Scientist: The target is an E2 ubiquitin-conjugating enzyme: MSTPARRRLMRDFKRLQEDPPAGVSGAPSENNIMVWNAVIFGPEGTPFEDGTFKLTIEFTEEYPNKPPTVRFISKMFHPNVYADGSICLDILQNRWSPTYDVSSILTSIQSLLDEPNPNSPANSQAAQLYQENKREYEKRVSAIVEQSWCDC

The starting minibinder is: QKTPLEAREAAETEMVELTLRALVSNIEELREDGALDPAARRQRLYERDLRQSFASENEAVRRVALAFYRQ

Folding the sequences together gives this model.
Amino acid sequence: MSTPARRRLMRDFKRLQEDPPAGVSGAPSENNIMVWNAVIFGPEGTPFEDGTFKLTIEFTEEYPNKPPTVRFISKMFHPNVYADGSICLDILQNRWSPTYDVSSILTSIQSLLDEPNPNSPANSQAAQLYQENKREYEKRVSAIVEQSWCDC
Amino acid sequence: QKTPLEAREAAETEMVELTLRALVSNIEELREDGALDPAARRQRLYERDLRQSFASENEAVRRVALAFYRQ
Repeated sequence: MSTPARRRLMRDFKRLQEDPPAGVSGAPSENNIMVWNAVIFGPEGTPFEDGTFKLTIEFTEEYPNKPPTVRFISKMFHPNVYADGSICLDILQNRWSPTYDVSSILTSIQSLLDEPNPNSPANSQAAQLYQENKREYEKRVSAIVEQSWCDC
Repeated sequence: QKTPLEAREAAETEMVELTLRALVSNIEELREDGALDPAARRQRLYERDLRQSFASENEAVRRVALAFYRQ
């Protein structure tokens, strides 16, 4: 039986098909519309360039009134991404709005890659290097970009 | 070990396959409330995605499209 959350997710999927944003992709799992797989390509001209980053998105029946849980599956090194891949991003927490959809969530995370928020540190080492030693920050990011190519 | 291009193409191929399977497998959940002909809408989205996949510069994506077309 279809629920409001499931109907909204169908509309989000439709928007992704009809108006795909550049550099991101998302689709529901074959057997469960409440769990999606996504890919974010690192933006050109940023340290994340050429990165092929895989994510999962888990929804509840309270979507879109509550945000989904988004997690990087690919290894990540970023000030606002925890070691377990979860993301410290205001629109996924206290600034969530039911008007956001999967397309806007993915494009916001892609933008976050090159625009770290110093007020939401989730990885203190990445946050420190970003502020104090950009050369070393970029070396660490380059390593996880390379790791994204092999699905290790 | 993949190159960056190979990794991008593999991820694209996987996402195209997931998208096409979702359009085929989740028909009841892909219905829009109030649609006069939800099967026709699903079919149009499927056909559009197939056409885009056939036009891909990524050969593996084109092969995925062919496998779905033969169904």

All structures and outcomes here come from computation, not experiment.

Binder R8 rests against target F41. Would you expect R8Y to loosen the binder's hold?

Colleague: Yes, the predicted hold is far weaker, and no reliable pose emerges. A rigid ring may not fit where the flexible arginine lies.

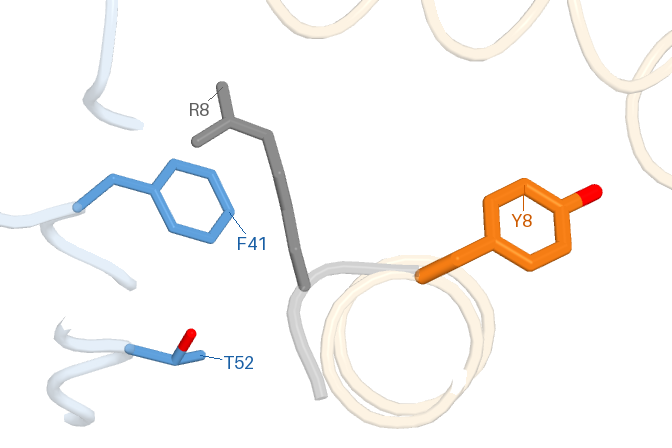
R8Y on the earlier pose near target F41 and T52, with the old side chain gray, the new one orange and target residues blue. Here and below, any dashes link polar atoms that lie close in one sampled model; only those that persist from model to model count as bonds in the text.

Scientist: Binder E12 grazes target F41, and binder D33 has no steady contact. If we introduce E12Y and D33N, should binding improve?

Colleague: No, expect a steep decline, with the pose uncertain. Such sparse starting contacts don't explain it, and either substitution could be responsible.

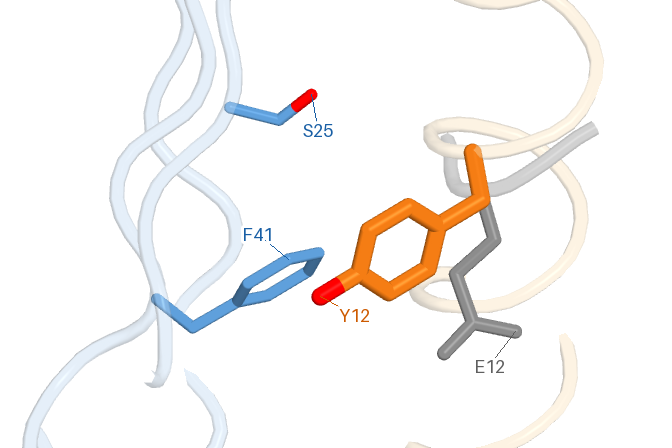
E12Y with target S25 and F41.

Scientist: Binder P4 and A7 both touch target W149, and P4 also meets target D50. How would you rate P4Y with A7Q?

Colleague: Very harmful, most likely, with no dependable pose. Both substitutions add bulk, so the tryptophan may need small neighbours.

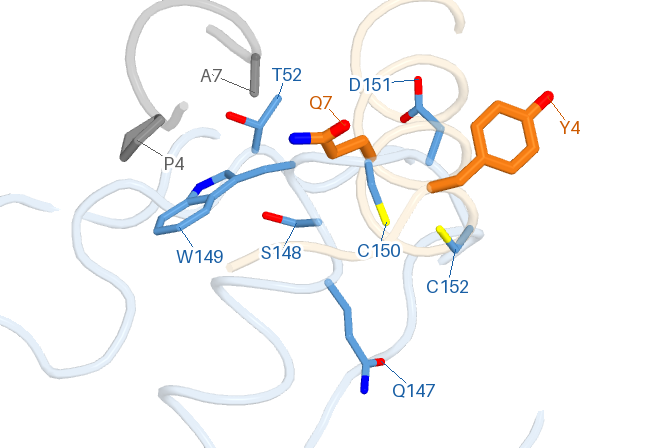
P4Y and A7Q on the earlier pose, near target T52 and Q147 through C152.

Scientist: Binder Q1 brushes target E146 and C150, while binder M15 covers target S25, G26, A27 and V39. Would Q1V with M15H be a gain or a loss?

Colleague: A large predicted loss, leaving the binder's placement unclear. I suspect M15H, since a polar ring is a poor match for methionine's pliable, nonpolar chain, but it isn't tested alone.

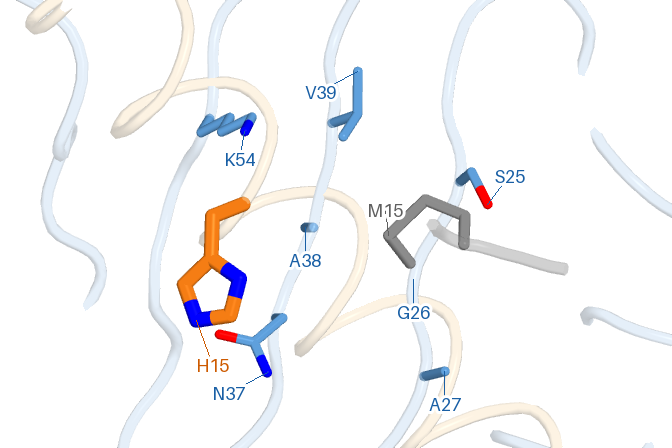
M15H on the earlier pose, near target S25, G26, A27, N37 and V39.

Scientist: Binder T19 touches target F13, and binder A35 has no steady partner. How's binding affected by T19I with A35D?

Colleague: Very positively, by prediction, and this design becomes the current lead. Binder I19 contacts target F13 and Q17, while D35 just reaches target K14. Binder L30 also shifts from target M10 to R7. Better nonpolar packing and an acid near the lysine could both contribute.

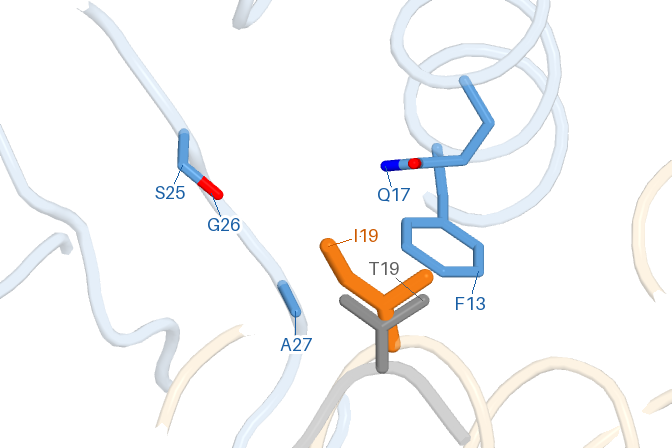
T19I with target F13, Q17 and S25 through A27.

Scientist: Binder P38 only skims target K14. Would you expect P38E to loosen the hold?

Colleague: No, the modelled hold tightens greatly, so P38E joins the current lead. The glutamate forms a salt bridge with target K14, and binder N26, L30 and R42 settle against target M10. Charge pairing probably helps, especially with binder R41's positive charge also close to that lysine.

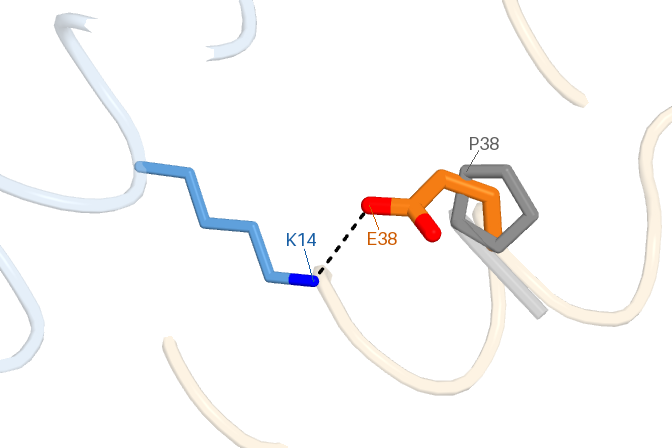
P38E with target K14.

Scientist: Binder N26 now lies on target M10. If we introduce N26M, should we expect improvement?

Colleague: No, expect no meaningful change, so N26 stays. Methionine adds contact with target F13, but binder L45 loses target Q17, and the two may offset each other.

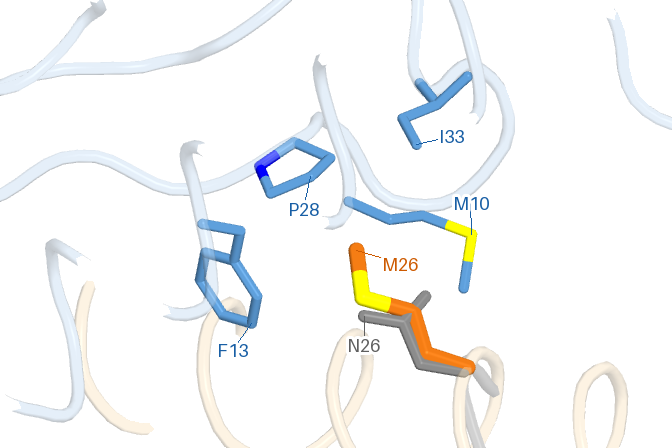
N26M with target M10, F13, P28 and I33.

Scientist: Binder A11 sits against target V39. How would you rate A11V?

Colleague: Neutral, most likely, and it isn't kept. Valine still touches target V39, while binder M15 loses target A27 and N37. The extra bulk seems to be tolerated without improving the fit.

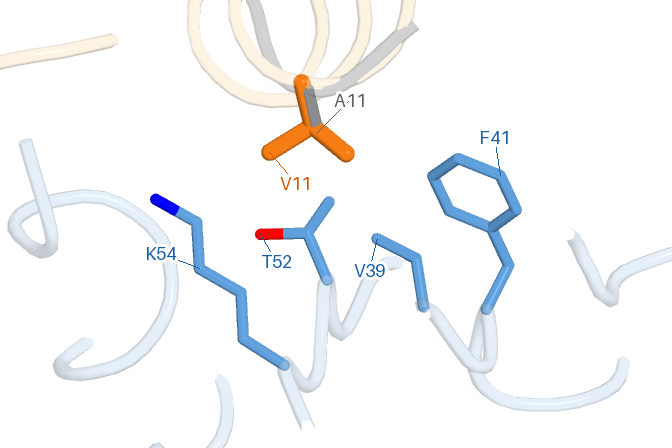
A11V with target V39, F41, T52 and K54.

Scientist: Binder K2 leans on target W149, and binder R21 on target E30. Would K2L with R21Q be a gain or a loss?

Colleague: A heavy loss in predicted binding. The pose changes, and neither new residue finds a steady partner. The long basic side chains may help position the binder, though their roles can't be separated here.

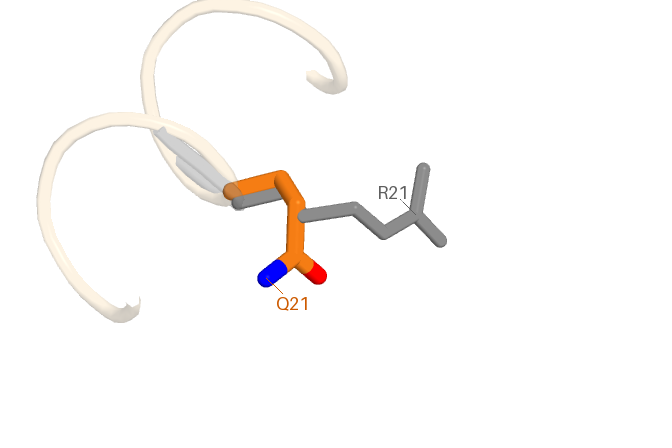
R21Q with the old binder laid onto the new pose and no target residue near enough to draw.

Scientist: Binder L18 touches target N37, and binder E38 pairs with target K14. How's binding affected by L18F with E38R?

Colleague: Negatively, in the prediction. In a different pose, binder F18 spreads over target S25 to A27 and N37 to V39, while R38 pairs with target E44. Giving up the K14 salt bridge plausibly costs something, but the larger ring could also drive the rearrangement.

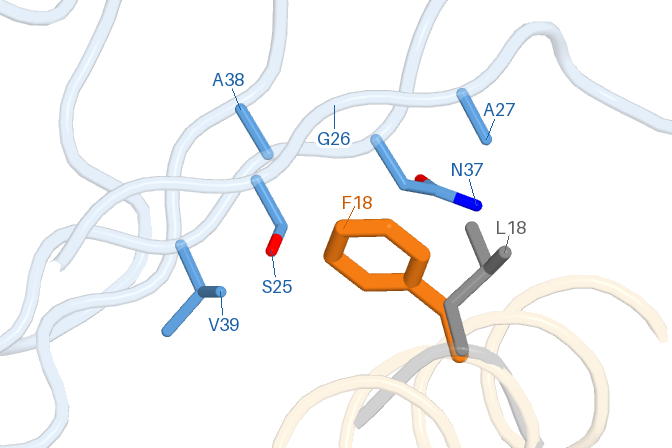
L18F with the old binder laid onto the new pose, near target S25 through A27 and N37 through V39.

Scientist: Binder R8 contacts target F41, and binder E29 lightly touches target S2 and M10. Would you expect R8I with E29I to loosen the hold?

Colleague: Yes, the computed hold loosens drastically. The binder sits differently, with neither isoleucine in steady contact. Given the R8Y result, losing the arginine is my main suspect.

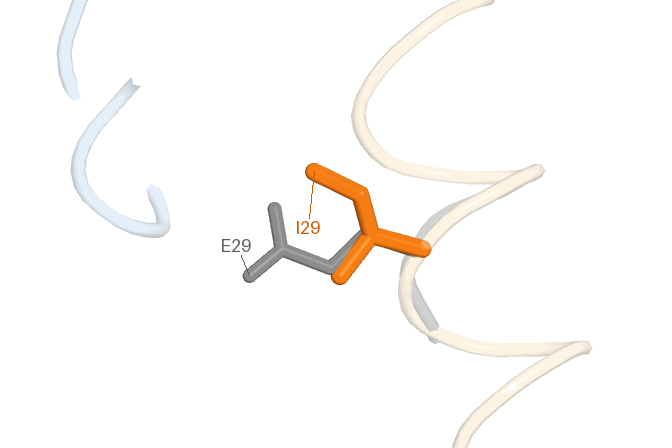
E29I with the old binder laid onto the new pose and no target residue within drawing range.

Scientist: Binder D49 grazes target Q17. If we introduce D49E, should the binder improve?

Colleague: No, expect about the same binding, and the current lead stands. Glutamate keeps the charge and the same faint contact, so the added length apparently offers nothing.

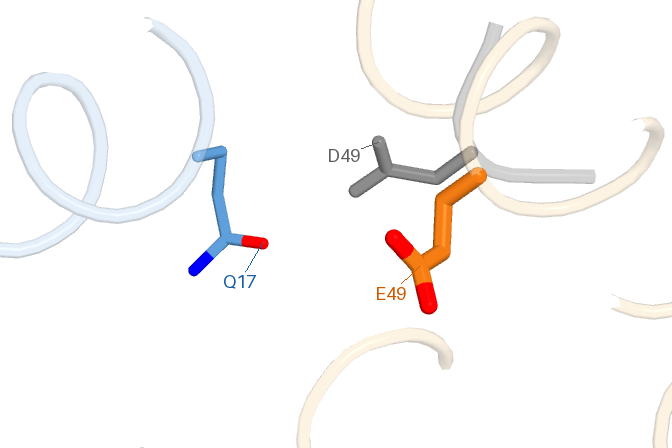
D49E with target Q17.

Scientist: Binder A22 touches target F13 and P28, and binder L23 also touches F13. How would you rate A22G with L23F?

Colleague: Beneficial, most likely, and both enter the current lead. Binder F23 contacts target F13 and Q17, while G22 hardly meets F13 and I19 loses it. Binder E29 gains a hydrogen bond to target S2 and a salt bridge with target R6. Glycine may make room for the two aromatic rings to meet, though neither substitution is tested separately.

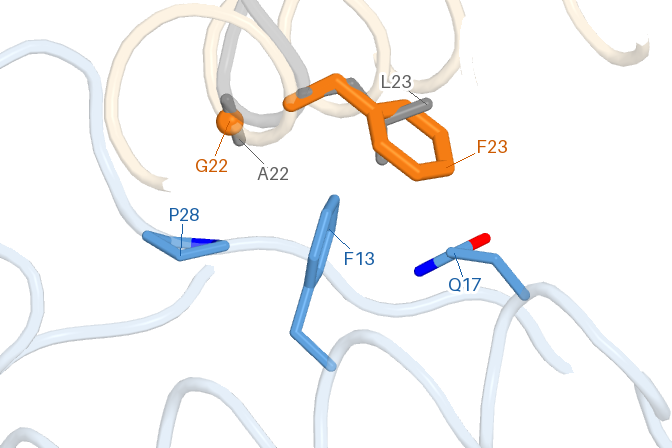
A22G and L23F with target F13, Q17 and P28.

Scientist: Binder K2 now touches target W149 and pairs with target D151, while binder G22 skims target F13. Would K2V with G22W be a gain or a loss?

Colleague: A major predicted loss. Binder V2 keeps W149 but not the salt bridge. Binder W22 reaches target M10, F13, P28 and E30, yet binder F23, N26 and E29 each lose a contact. The tryptophan may wedge its neighbours away.

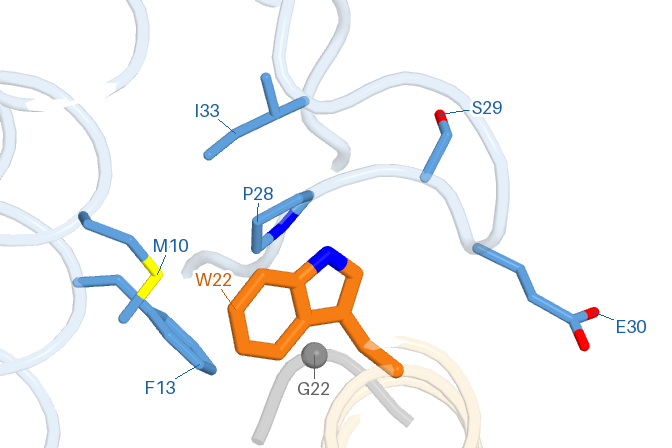
G22W with target M10, F13, P28, S29, E30 and I33.

Scientist: Binder K2 has those same partners, and binder E29 engages target S2, R6 and M10. How's binding affected by K2V with E29I?

Colleague: It isn't, really, as modelled, so neither is kept. Binder V2 retains target W149 and I29 retains target M10, so both salt bridges look dispensable. That points to G22W in the previous design and, less directly, to R8I earlier.

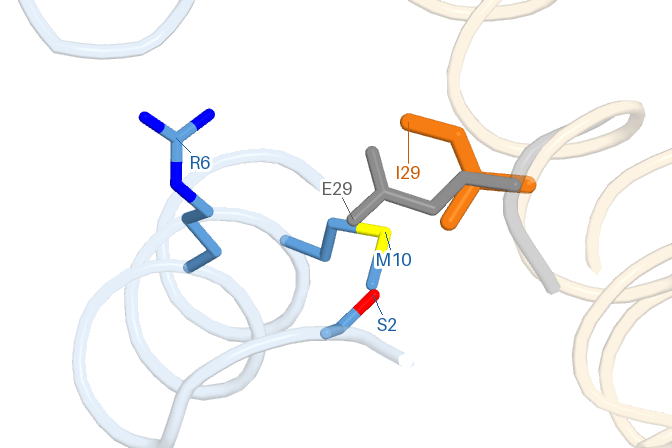
E29I with target S2, R6 and M10.

Scientist: With binder E29 still on target S2, R6 and M10, and binder L45 on target E18, would you expect E29R with L45Q to loosen the hold?

Colleague: Yes, the predicted hold loosens sharply. Binder R29 only brushes target I33, Q45 merely grazes target K14, Q17 and E18, and binder L30 leaves target M10. Since isoleucine is tolerated at 29, repulsion from target R6 or the loss of leucine's packing is likelier than the missing salt bridge.

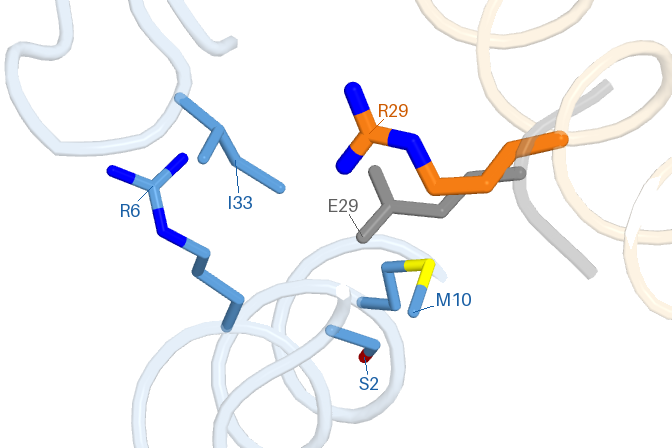
E29R with target S2, R6, M10 and I33.

Scientist: Binder R8 rests on target F41, and binder L30 on target M10. If we introduce R8M and L30F, should binding improve?

Colleague: No, expect a severe decline. Neither new residue holds a contact, and binder A11 and E29 lose target V39 and S2 respectively. Even flexible methionine may be unable to replace this arginine, suggesting its charged tip matters, although L30F could also be disruptive.

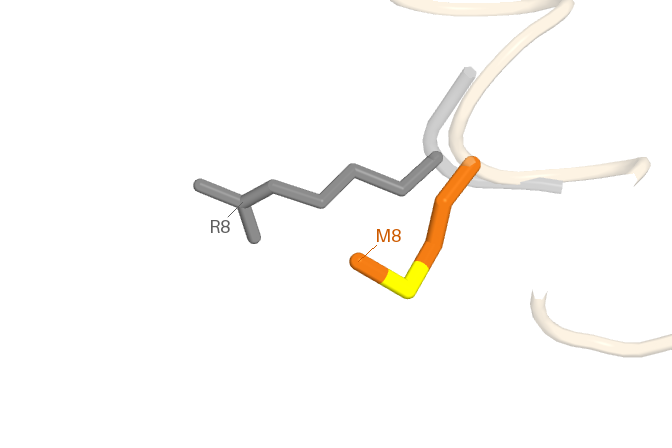
R8M with the old binder laid onto the new pose and no target residue close enough to show.

Scientist: Which design comes out best, and what does this target want?

Colleague: The best carries T19I, A22G, L23F, A35D and P38E, and is predicted to bind far better than the start, with a confidently modelled interface: QKTPLEAREAAETEMVELILRGFVSNIEELREDGDLDEAARRQRLYERDLRQSFASENEAVRRVALAFYRQ

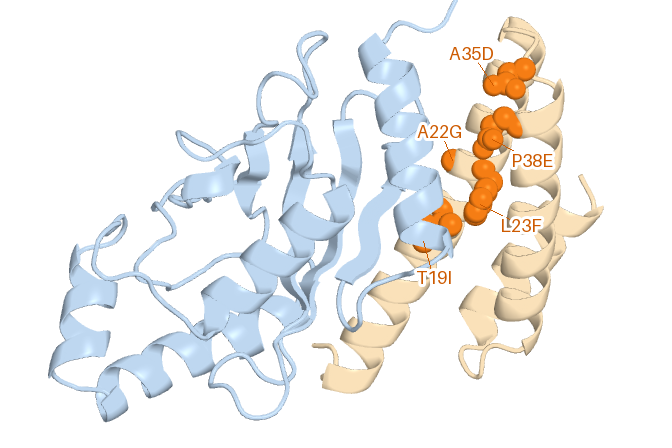
The whole final complex, with the target pale blue, the binder pale orange and side chains that differ from the start as orange spheres.

Colleague: Along the binder's first helix, the predictions favor small residues at 4 and 7 against target W149, arginine at 8 on target F41, and methionine at 15 across the strands around target A27 and V39. They favor nonpolar I19 and F23, with a small residue at 22, in the region of target F13 and Q17, and retaining L30 on target M10. On the second helix, they favor an acid at 38 facing target K14, the clearest gain from a single substitution, and retaining L45 on target E18.

They disfavor replacing binder R8, adding bulk at 4, 7 or 22, and putting positive charge at 29 or 38, though most of that evidence comes from paired substitutions. Extra contacts alone aren't enough, as the large rings at binder positions 18 and 22 touch more of the target in designs predicted to bind worse.